Biochemist: The target is a TfoX-like protein from Pseudonocardiaceae: MTDTDVLDGLVTQLGSFGVRTSRLFGEPALKDVEGKTFACLHGGALACRLGQGTQAHTEAMAMGDTHLFDPSGKGRPMPDWVSLPEAHSARWAEFASAAMSVPH

The starting binder is a nanobody, numbered sequentially along its chain: QLQLVESGGGLVQAGGSMRLSCAASGTIGRRPMGWHRQAPGKQRELVAKIFLDYPKYDDSVKGRFTISRDNTKNTVYLQMNSLKVEDTAVYYCAAWDVGIVTFSYWGQGTQVTVSS

Predicted starting complex, target first:
């Protein structure tokens, strides 16, 4: 399954509320109807902008093998974004949905 | 738990107009909202949905129905114009559950009856 297939599936699962595929840091991503990016496929993981302090962010960080999204790999993680490895792919739609609902 | 209460239904003649309201017990925020309907003997069907200020409509109601939301009042509206007998149904307000990724909060419904 390609990154394009994964993101197209997420657009459908998210109810097609104007969510579109895009790019973030050169990686396949999702942007909402306002044009704001809220999810990104990087290194086989789905990074979701869950927002520091939200219930979704706290829950995602408590799952095994998750971490703050660090797209450069140089120890500069993005605090609002949590990277969810493929082992958690059954929950990707849940966290993408939560990310879509987080104010920018 | 988010509770939804519909109001504004009733009897109207074909060609008439009616406005439904849906009051939410909590903050709607960026939560997708929708209106569904169920006619006698039929399955519940989506009529209109809205995310932020971006609506989408079933083809059967495009140009006749308008969904809108007012987050300051935690309320969603369905303006129904040019009503047809086929629009007769119980109308349900729905709220998207981000955790299960579908509409899962439902009101009790309000009856709309369009007479010829």
């Amino acid at each position: 399954m390609t990154d394009t297939d994964v993101l197209d599936g997420l657009v459908t699962q998210l109810g097609s509320f104007g969510v579109r595929t895009s790019r973030l840091f050169g990686e396949p991503a999702l942007k909402d109807v306002e044009g704001k990016t809220f999810a990104c496929l990087h290194g086989g993981a789905l990074a979701c902008r869950l927002g520091q302090g939200t219930q979704a962010h706290t829950e995602a960080m408590a799952m095994g093998d998750t971490h703050l999204f660090d797209p450069s790999g140089k120890g500069r993680p993005m605090p609002d974004w949590v990277s969810l490895p493929e082992a958690h792919s059954a929950r990707w739609a849940e966290f993408a949905s939560a990310a879509m609902s987080v104010p920018h | 738990q988010l509770q939804l209460v519909e109001s504004g239904g009733g009897l109207v003649q074909a060609g008439g107009s009616m406005r439904l309201s849906c009051a939410a017990s909590g903050t709607i925020g960026r939560r997708p909202m929708g209106w569904h309907r169920q006619a006698p003997g039929k399955q519940r069907e989506l009529v209109a949905k809205i995310f932020l200020d971006y609506p989408k409509y079933d083809d059967s109601v495009k140009g006749r129905f308008t969904i809108s939301r007012d987050n300051t009042k935690n309320t969603v509206y369905l303006q129904m114009n040019s009503l047809k007998v086929e629009d007769t149904a119980v109308y349900y307000c729905a709220a998207w559950d981000v955790g299960i990724v579908t509409f899962s909060y439902w009101g009790q419904g309000t009856q709309v009856t369009v007479s010829s």

Where do they meet?

Structural biologist: Around the target's Phe17, a loop residue surrounded by binder Pro32, Lys49, Phe51, Trp96 and Phe103. Binder Arg30, in CDR1, reaches an acidic target loop, while CDR3 lies against helices bearing target Leu14 and Ser97. Every structure I describe, and every gain or loss in binding, is a computational estimate rather than a measurement.

Biochemist: The starting binder is our baseline. The first candidate has histidine in place of Phe51 in CDR2 and glutamine in place of Trp96 in CDR3. Phe51 touches target Phe17, Val33 and Met100; Trp96 touches target Leu14, Gly15 and Phe17 and hydrogen-bonds to Ser97. How does affinity change?

Structural biologist: It is predicted to fall sharply. No reliable binding arrangement emerges, but two more polar side chains probably cover target Phe17 poorly.

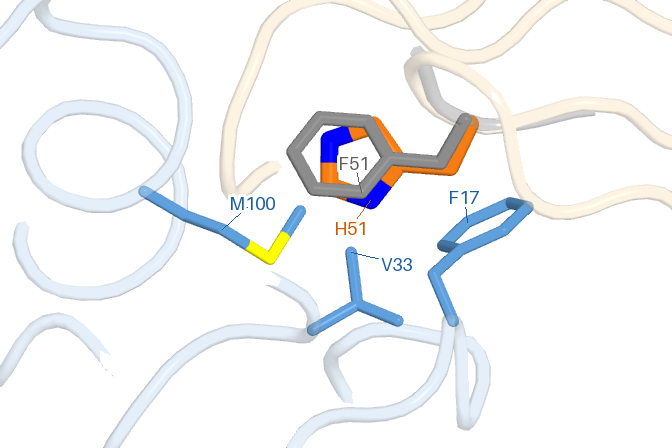
Histidine (orange) in place of Phe51 (gray), overlaid on the baseline pose, with target Phe17, Val33 and Met100 in blue. In every panel, a dashed line is a polar contact in that particular model; the discussion ignores those that don't recur across predictions.

Biochemist: Binder Val101, in CDR3, nestles among target Leu14, Ala93, Glu94 and Ser97. Does binding rise with asparagine in its place?

Structural biologist: No, predicted binding falls. The new contacts are uncertain, though a polar amide plausibly suits this partly hydrophobic patch less than valine does.

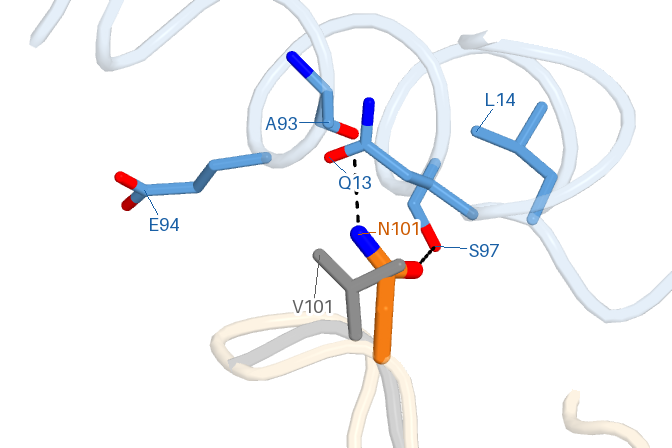
Asparagine in place of Val101, beside target Leu14, Ala93, Glu94 and Ser97.

Biochemist: Binder Arg30 forms salt bridges with target Asp32 and Glu34, and binder Phe51 leans on target Phe17, Val33 and Met100. How does glutamine in place of Arg30, with tryptophan in place of Phe51, compare with the baseline?

Structural biologist: It is expected to underperform badly, and cannot be placed with confidence. Lost charge pairing, an oversized ring, or both could be responsible.

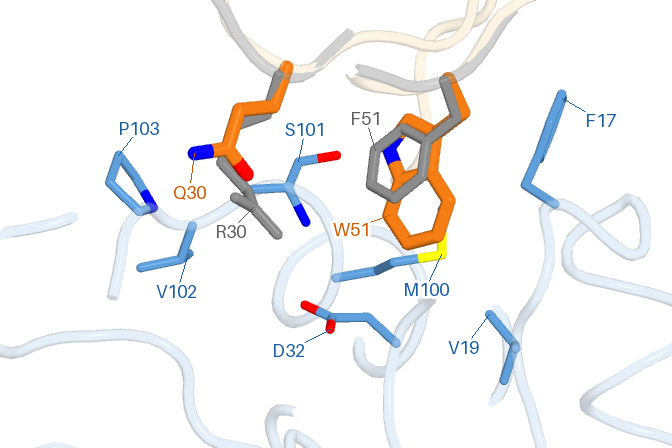
Glutamine in place of Arg30 and tryptophan in place of Phe51, overlaid on the baseline pose near target Phe17, Asp32 and Met100.

Biochemist: Binder Pro32, in CDR1, rests against target Phe17. How would you characterise binding with tryptophan in its place?

Structural biologist: Impaired, by prediction. The geometry is unresolved, but the large indole may not fit where compact proline does.

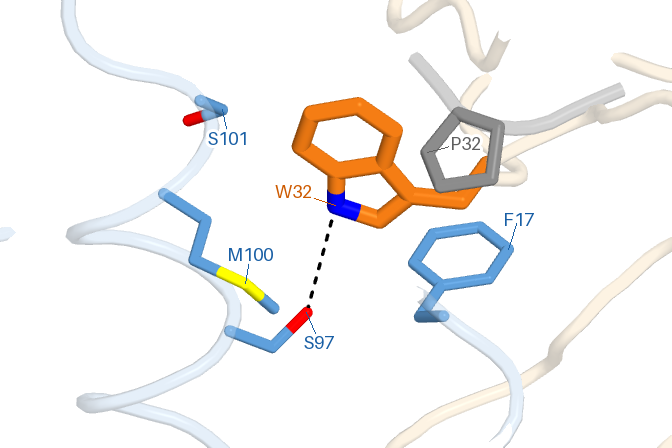
Tryptophan in place of Pro32, near target Phe17, Ser97, Met100 and Ser101.

Biochemist: Binder Gly99, in CDR3, only grazes target Glu94. Is complex formation favoured or disfavoured by arginine in its place?

Structural biologist: Favoured in the predictions, so this becomes the baseline. Arg99 forms salt bridges with target Glu59 and Glu94, which probably outweigh repulsion from the target's nearby Arg91.

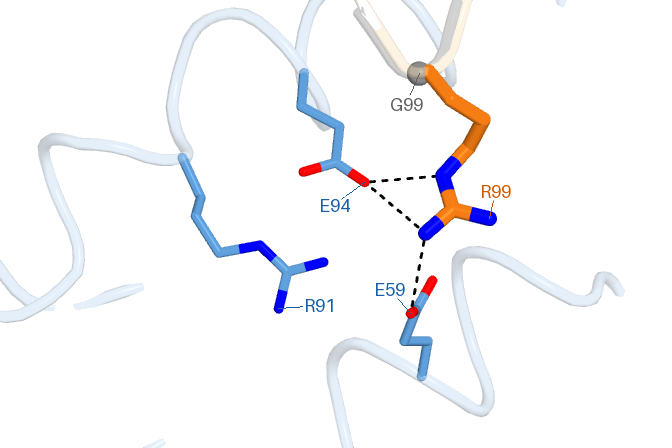
Arginine in place of Gly99, with target Glu59, Arg91 and Glu94.

Biochemist: Binder Phe51 contacts target Phe17, Val33 and Met100. Does tyrosine in its place improve binding, or is it a liability?

Structural biologist: It improves predicted binding and is carried forward. The ring keeps those contacts, and the residue gains a hydrogen bond to the backbone of target Met100. The hydroxyl likely adds a polar anchor without sacrificing the aromatic fit.

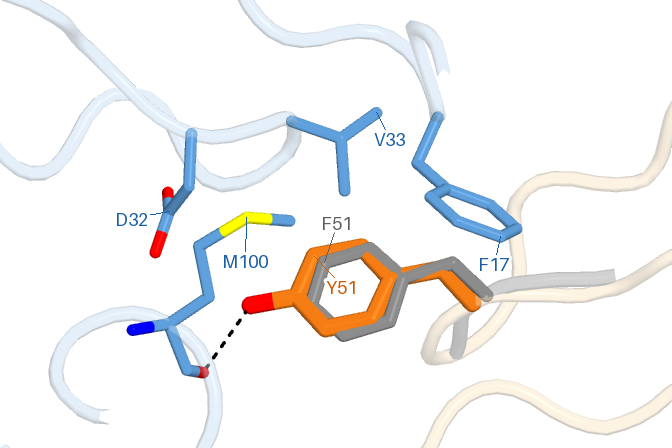
Tyrosine in place of Phe51, with target Phe17, Asp32, Val33 and Met100.

Biochemist: Take alanine in place of Arg30, which pairs with target Asp32 and Glu34, and isoleucine in place of Trp96, which meets target Leu14, Phe17 and Ser97. What happens to affinity?

Structural biologist: The computed affinity drops greatly, and the binder shifts on the target. Ala30 contacts only target Ser101, and Ile96 only target Phe17. New contacts elsewhere apparently cannot make up for the lost salt bridges and the lost hydrogen bond to target Ser97.

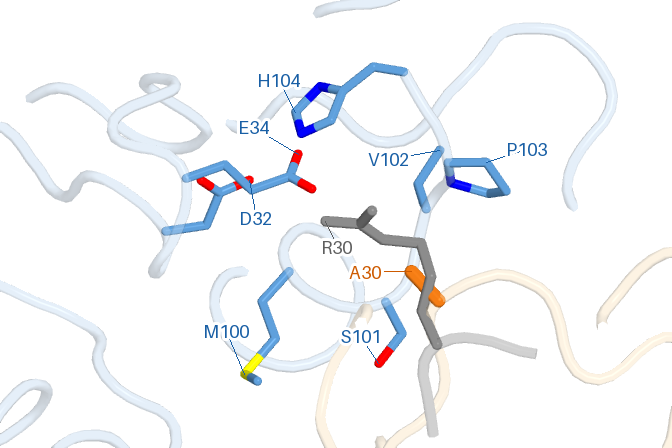
Alanine in place of Arg30, near target Asp32, Glu34 and Ser101.

Biochemist: Now threonine in place of Pro55, a CDR2 residue with no lasting target contact, and proline in place of Val98, a CDR3 residue that touches target Ser97 and hydrogen-bonds to it through its own backbone. Does binding rise?

Structural biologist: Yes, predicted binding rises greatly, and both mutations enter the baseline. Pro98 sits against target Ser97 and Ala98, while Thr55 still makes no consistent contact. Proline cannot donate a backbone hydrogen bond, but it may hold CDR3 in a suitable shape. Threonine could also help indirectly, so neither gets sole credit.

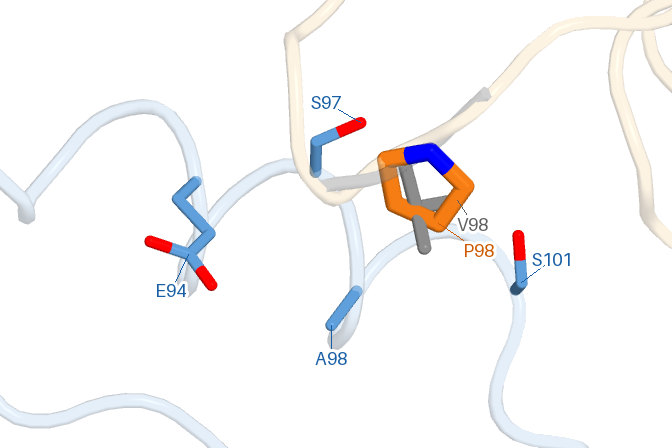
Proline in place of Val98, beside target Glu94, Ser97, Ala98 and Ser101.

Biochemist: Binder Val101 still lies among target Leu14, Ala93, Glu94 and Ser97. How does aspartate in its place compare with this baseline?

Structural biologist: It is predicted to underperform severely. There is no dependable pose, but a carboxylate here would probably be costly to strip of water and be repelled by target Glu94.

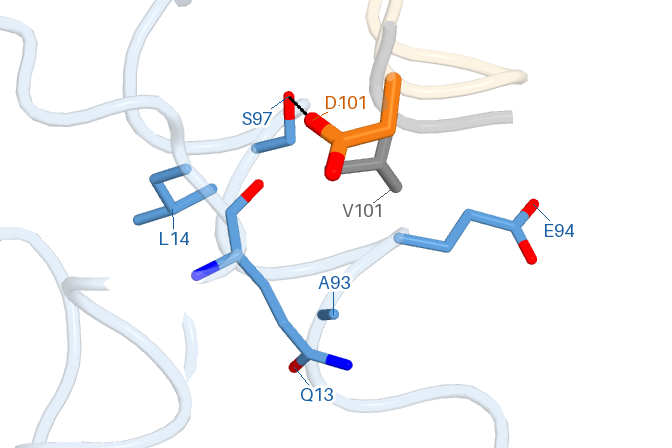
Aspartate in place of Val101, with target Leu14, Ala93, Glu94 and Ser97.

Biochemist: Binder Tyr51 now touches target Phe17, Asp32, Val33 and Met100, and bonds to the Met100 backbone. What is the outcome of putting phenylalanine back in its place?

Structural biologist: Impaired binding in the model. Phe51 retains target Phe17 and Met100 but loses the other contacts and the hydrogen bond, supporting the idea that the hydroxyl matters.

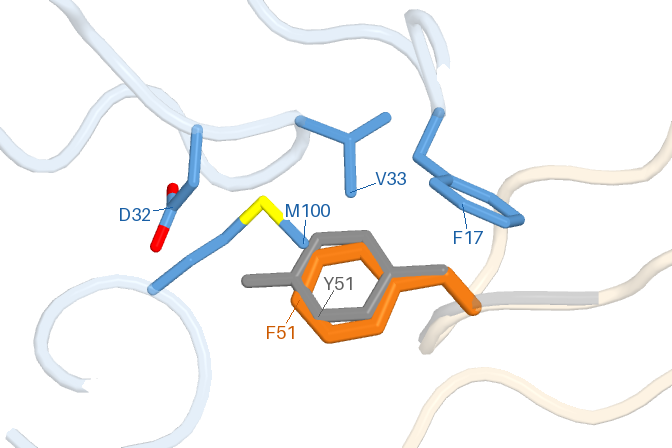
Phenylalanine in place of Tyr51, with target Phe17, Asp32, Val33 and Met100.

Biochemist: Combine that same phenylalanine in place of Tyr51 with tyrosine in place of Trp96, which spans target Leu14 and Phe17 and bonds to Ser97. Is the complex favoured or disfavoured?

Structural biologist: Strongly disfavoured, by prediction. Phe51 again lacks the bond to target Met100. Tyr96 keeps target Phe17 and Ser97, but trades packing against Leu14 for a hydrogen bond to its backbone. The loss exceeds that from phenylalanine alone, suggesting that tryptophan's broader surface counts.

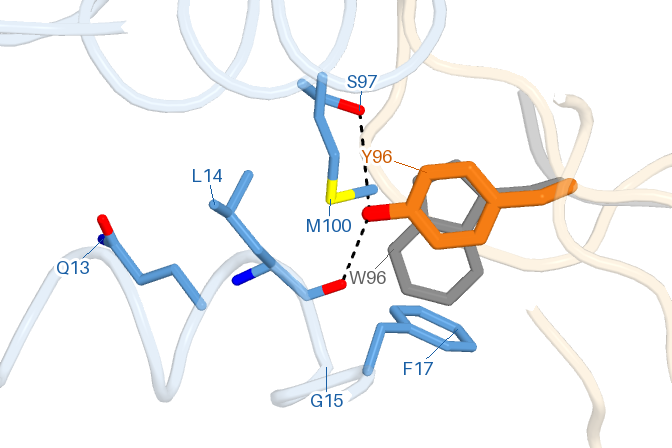
Tyrosine in place of Trp96, near target Leu14, Phe17 and Ser97.

Biochemist: And leucine alone in place of Trp96, whose target partners are still Leu14, Phe17 and Ser97: an improvement or a liability?

Structural biologist: A predicted liability. Leu96 reaches only target Phe17. Hydrophobicity alone seems insufficient, since leucine has neither the indole's span nor its hydrogen-bond donor.

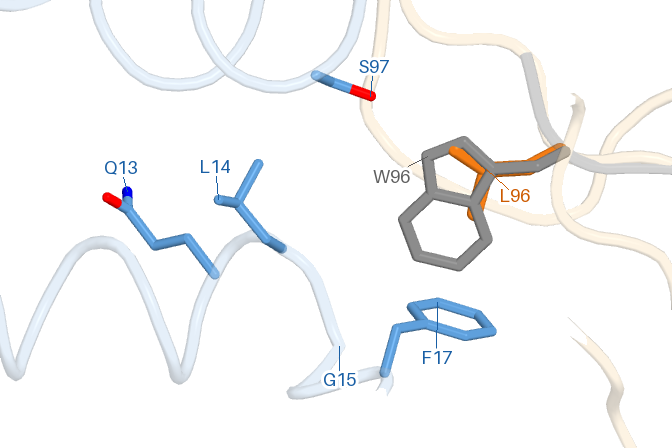
Leucine in place of Trp96, near target Leu14, Gly15, Phe17 and Ser97.

Biochemist: How does affinity change with lysine in place of Tyr51, the ring lying among target Phe17, Asp32, Val33 and Met100?

Structural biologist: It is expected to fall steeply. Lys51 touches only target Phe17 and forms no salt bridge with target Asp32. A flexible, charged chain probably cannot fill a largely hydrophobic site as a ring does.

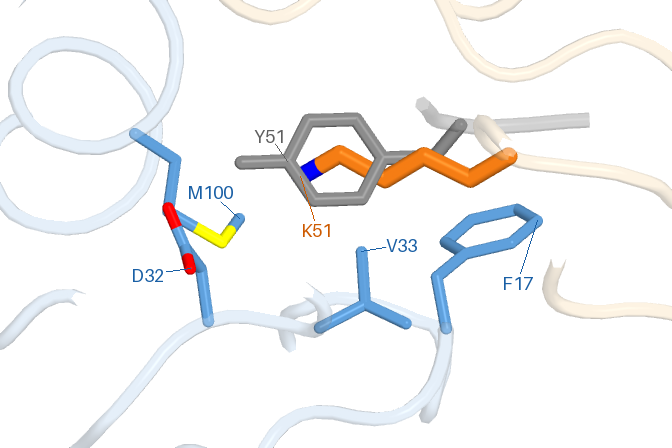
Lysine in place of Tyr51, with target Phe17, Asp32, Val33 and Met100.

Biochemist: Consider serine in place of Arg30 and glycine in place of Tyr54. Arg30 bridges to target Asp32 and Glu34; Tyr54, in CDR2, covers target Phe17, Gly18 and Val33. Does binding rise?

Structural biologist: No, modelled binding falls a long way, leaving no trustworthy pose. Shrinking both residues presumably removes charge pairing and aromatic packing together, though their shares cannot be separated.

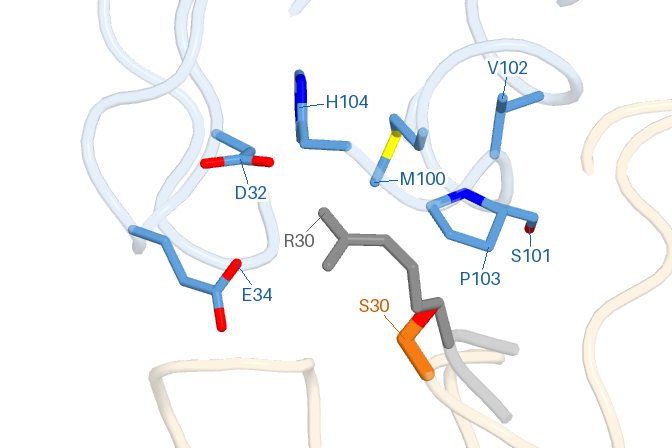
Serine in place of Arg30, overlaid on the baseline pose near target Asp32, Glu34 and Val102.

Biochemist: Next is leucine in place of Tyr54, on that same target patch, with tryptophan in place of Val101, beside target Leu14, Ala93, Glu94 and Ser97. How does this candidate compare?

Structural biologist: It is predicted to trail the baseline by a wide margin, and its placement is unclear. Tryptophan may crowd the target helices, and leucine may cover the loops less well than tyrosine.

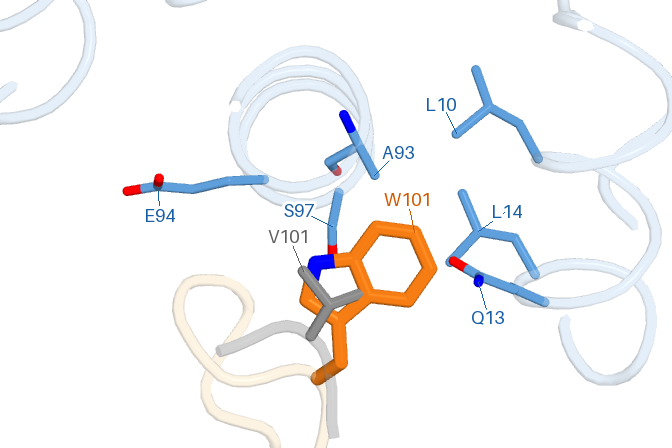
Tryptophan in place of Val101, near target Leu10, Leu14, Ala93 and Glu94.

Biochemist: Binder Gly29, in CDR1, has no stable target contact, and binder Arg99 now bridges only to target Glu59, near target Arg91. Characterise binding with serine in place of Gly29 and lysine in place of Arg99.

Structural biologist: Improved, according to the predictions, and both mutations join the baseline. Lys99 pairs with target Glu59 and Glu94 and lies against Glu94, though Arg91 remains close. Lysine may fit the acidic pair better, but Ser29, which makes no steady contact either, could contribute through loop shape.

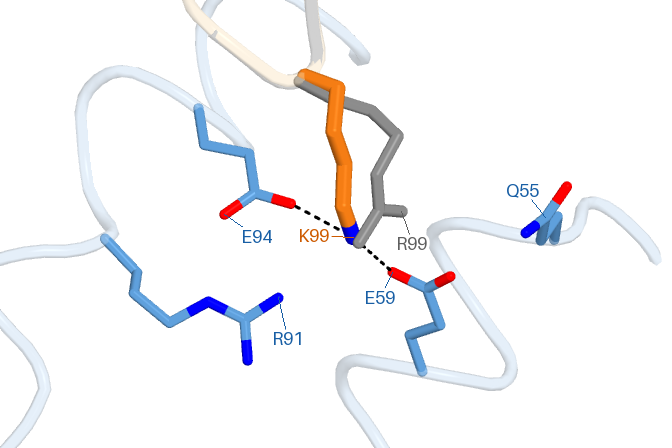
Lysine in place of Arg99, with target Gln55, Glu59, Arg91 and Glu94.

Biochemist: Binder Tyr51 bonds to the target's Met100 backbone, and binder Lys99 pairs with those two glutamates. Is complex formation favoured or disfavoured by phenylalanine in place of Tyr51 and glycine in place of Lys99?

Structural biologist: Heavily disfavoured in the model. Phe51 loses the hydrogen bond and target Val33, while Gly99 scarcely reaches target Glu94. Phenylalanine alone costs less on the previous baseline, so the missing salt bridges probably add to the loss.

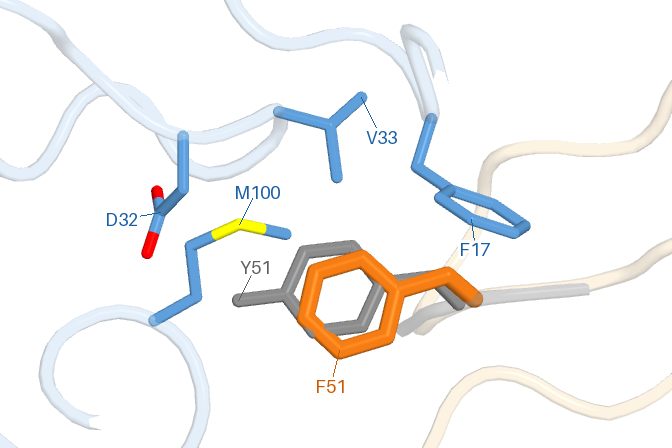
Phenylalanine in place of Tyr51, beside target Phe17, Val33 and Met100.

Biochemist: What about glutamine in place of Arg30 and histidine in place of Trp96? Arg30 engages target Asp32, Glu34 and Ser101 through Pro103; Trp96 engages target Leu14, Phe17 and Ser97. Improvement or liability?

Structural biologist: A large predicted liability. Gln30 still lies along target Ser101 through Pro103, but without salt bridges or hydrogen bonds, and His96 keeps only target Phe17. Staying in contact seems a poor substitute for arginine's charge and tryptophan's reach.

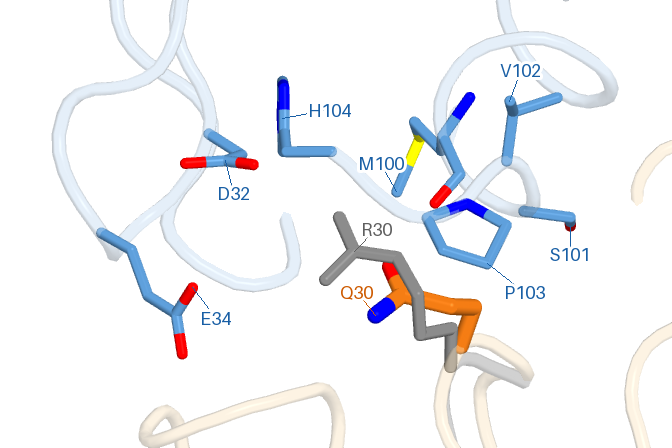
Glutamine in place of Arg30, with target Asp32, Glu34, Ser101, Val102 and Pro103.

Biochemist: Binder Pro98 touches target Ser97 and Ala98, and binder Val101 touches target Leu14, Ala93, Glu94 and Ser97. How do serine in place of Pro98 and lysine in place of Val101 change affinity?

Structural biologist: They lower predicted affinity substantially. No convincing pose shows why, but serine may loosen CDR3, while lysine brings a long, charged chain to a site that seems to prefer a small, nonpolar one.

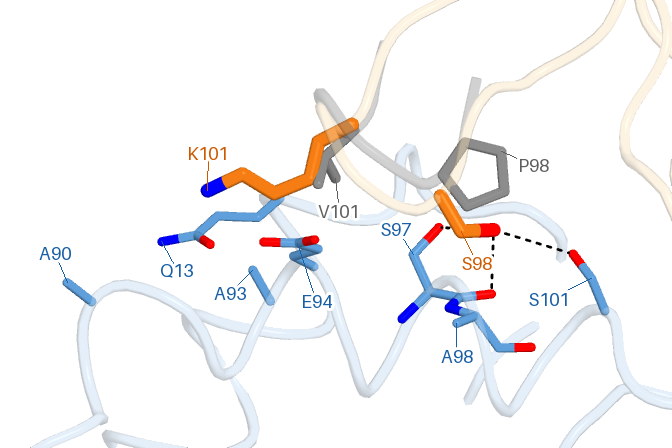
Lysine in place of Val101 and serine in place of Pro98, near target Ala93, Glu94, Ser97 and Ala98.

Biochemist: Which candidate is best overall?

Structural biologist: The one carrying Ser29, Tyr51, Thr55, Pro98 and Lys99. It is predicted to bind far better than the starting nanobody, with a confidently modelled interface. Its sequence is: QLQLVESGGGLVQAGGSMRLSCAASGTISRRPMGWHRQAPGKQRELVAKIYLDYTKYDDSVKGRFTISRDNTKNTVYLQMNSLKVEDTAVYYCAAWDPKIVTFSYWGQGTQVTVSS

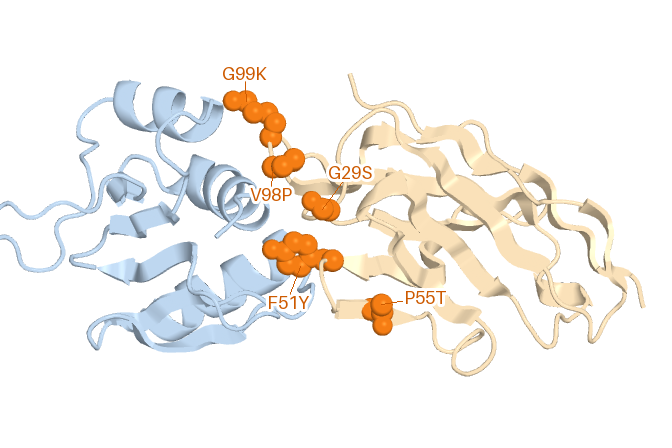
The final complex, with the target pale blue, the binder pale orange and side chains that differ from the start as orange spheres.

Biochemist: So what does this target want from a binder?

Structural biologist: The predictions favour aromatic cover around target Phe17, especially from rings that also hydrogen-bond: binder Tyr51 to the target's Met100 backbone, and binder Trp96 to target Ser97. Binder Tyr54 and Phe103 add to that cover. They also favour positive charge facing the acidic patches, with binder Arg30 at target Asp32 and Glu34, and lysine or arginine at binder position 99 for target Glu59 and Glu94. Compact, nonpolar residues suit binder positions 32, 98 and 101. The case for Arg30, Tyr54 and Pro98 rests on paired mutations, so it is less certain.

The predictions argue against bulk at binder position 32, polar or charged side chains at 101, smaller substitutes for Trp96, losing the ring or hydroxyl of Tyr51, and removing the positive charge at 30 or 99.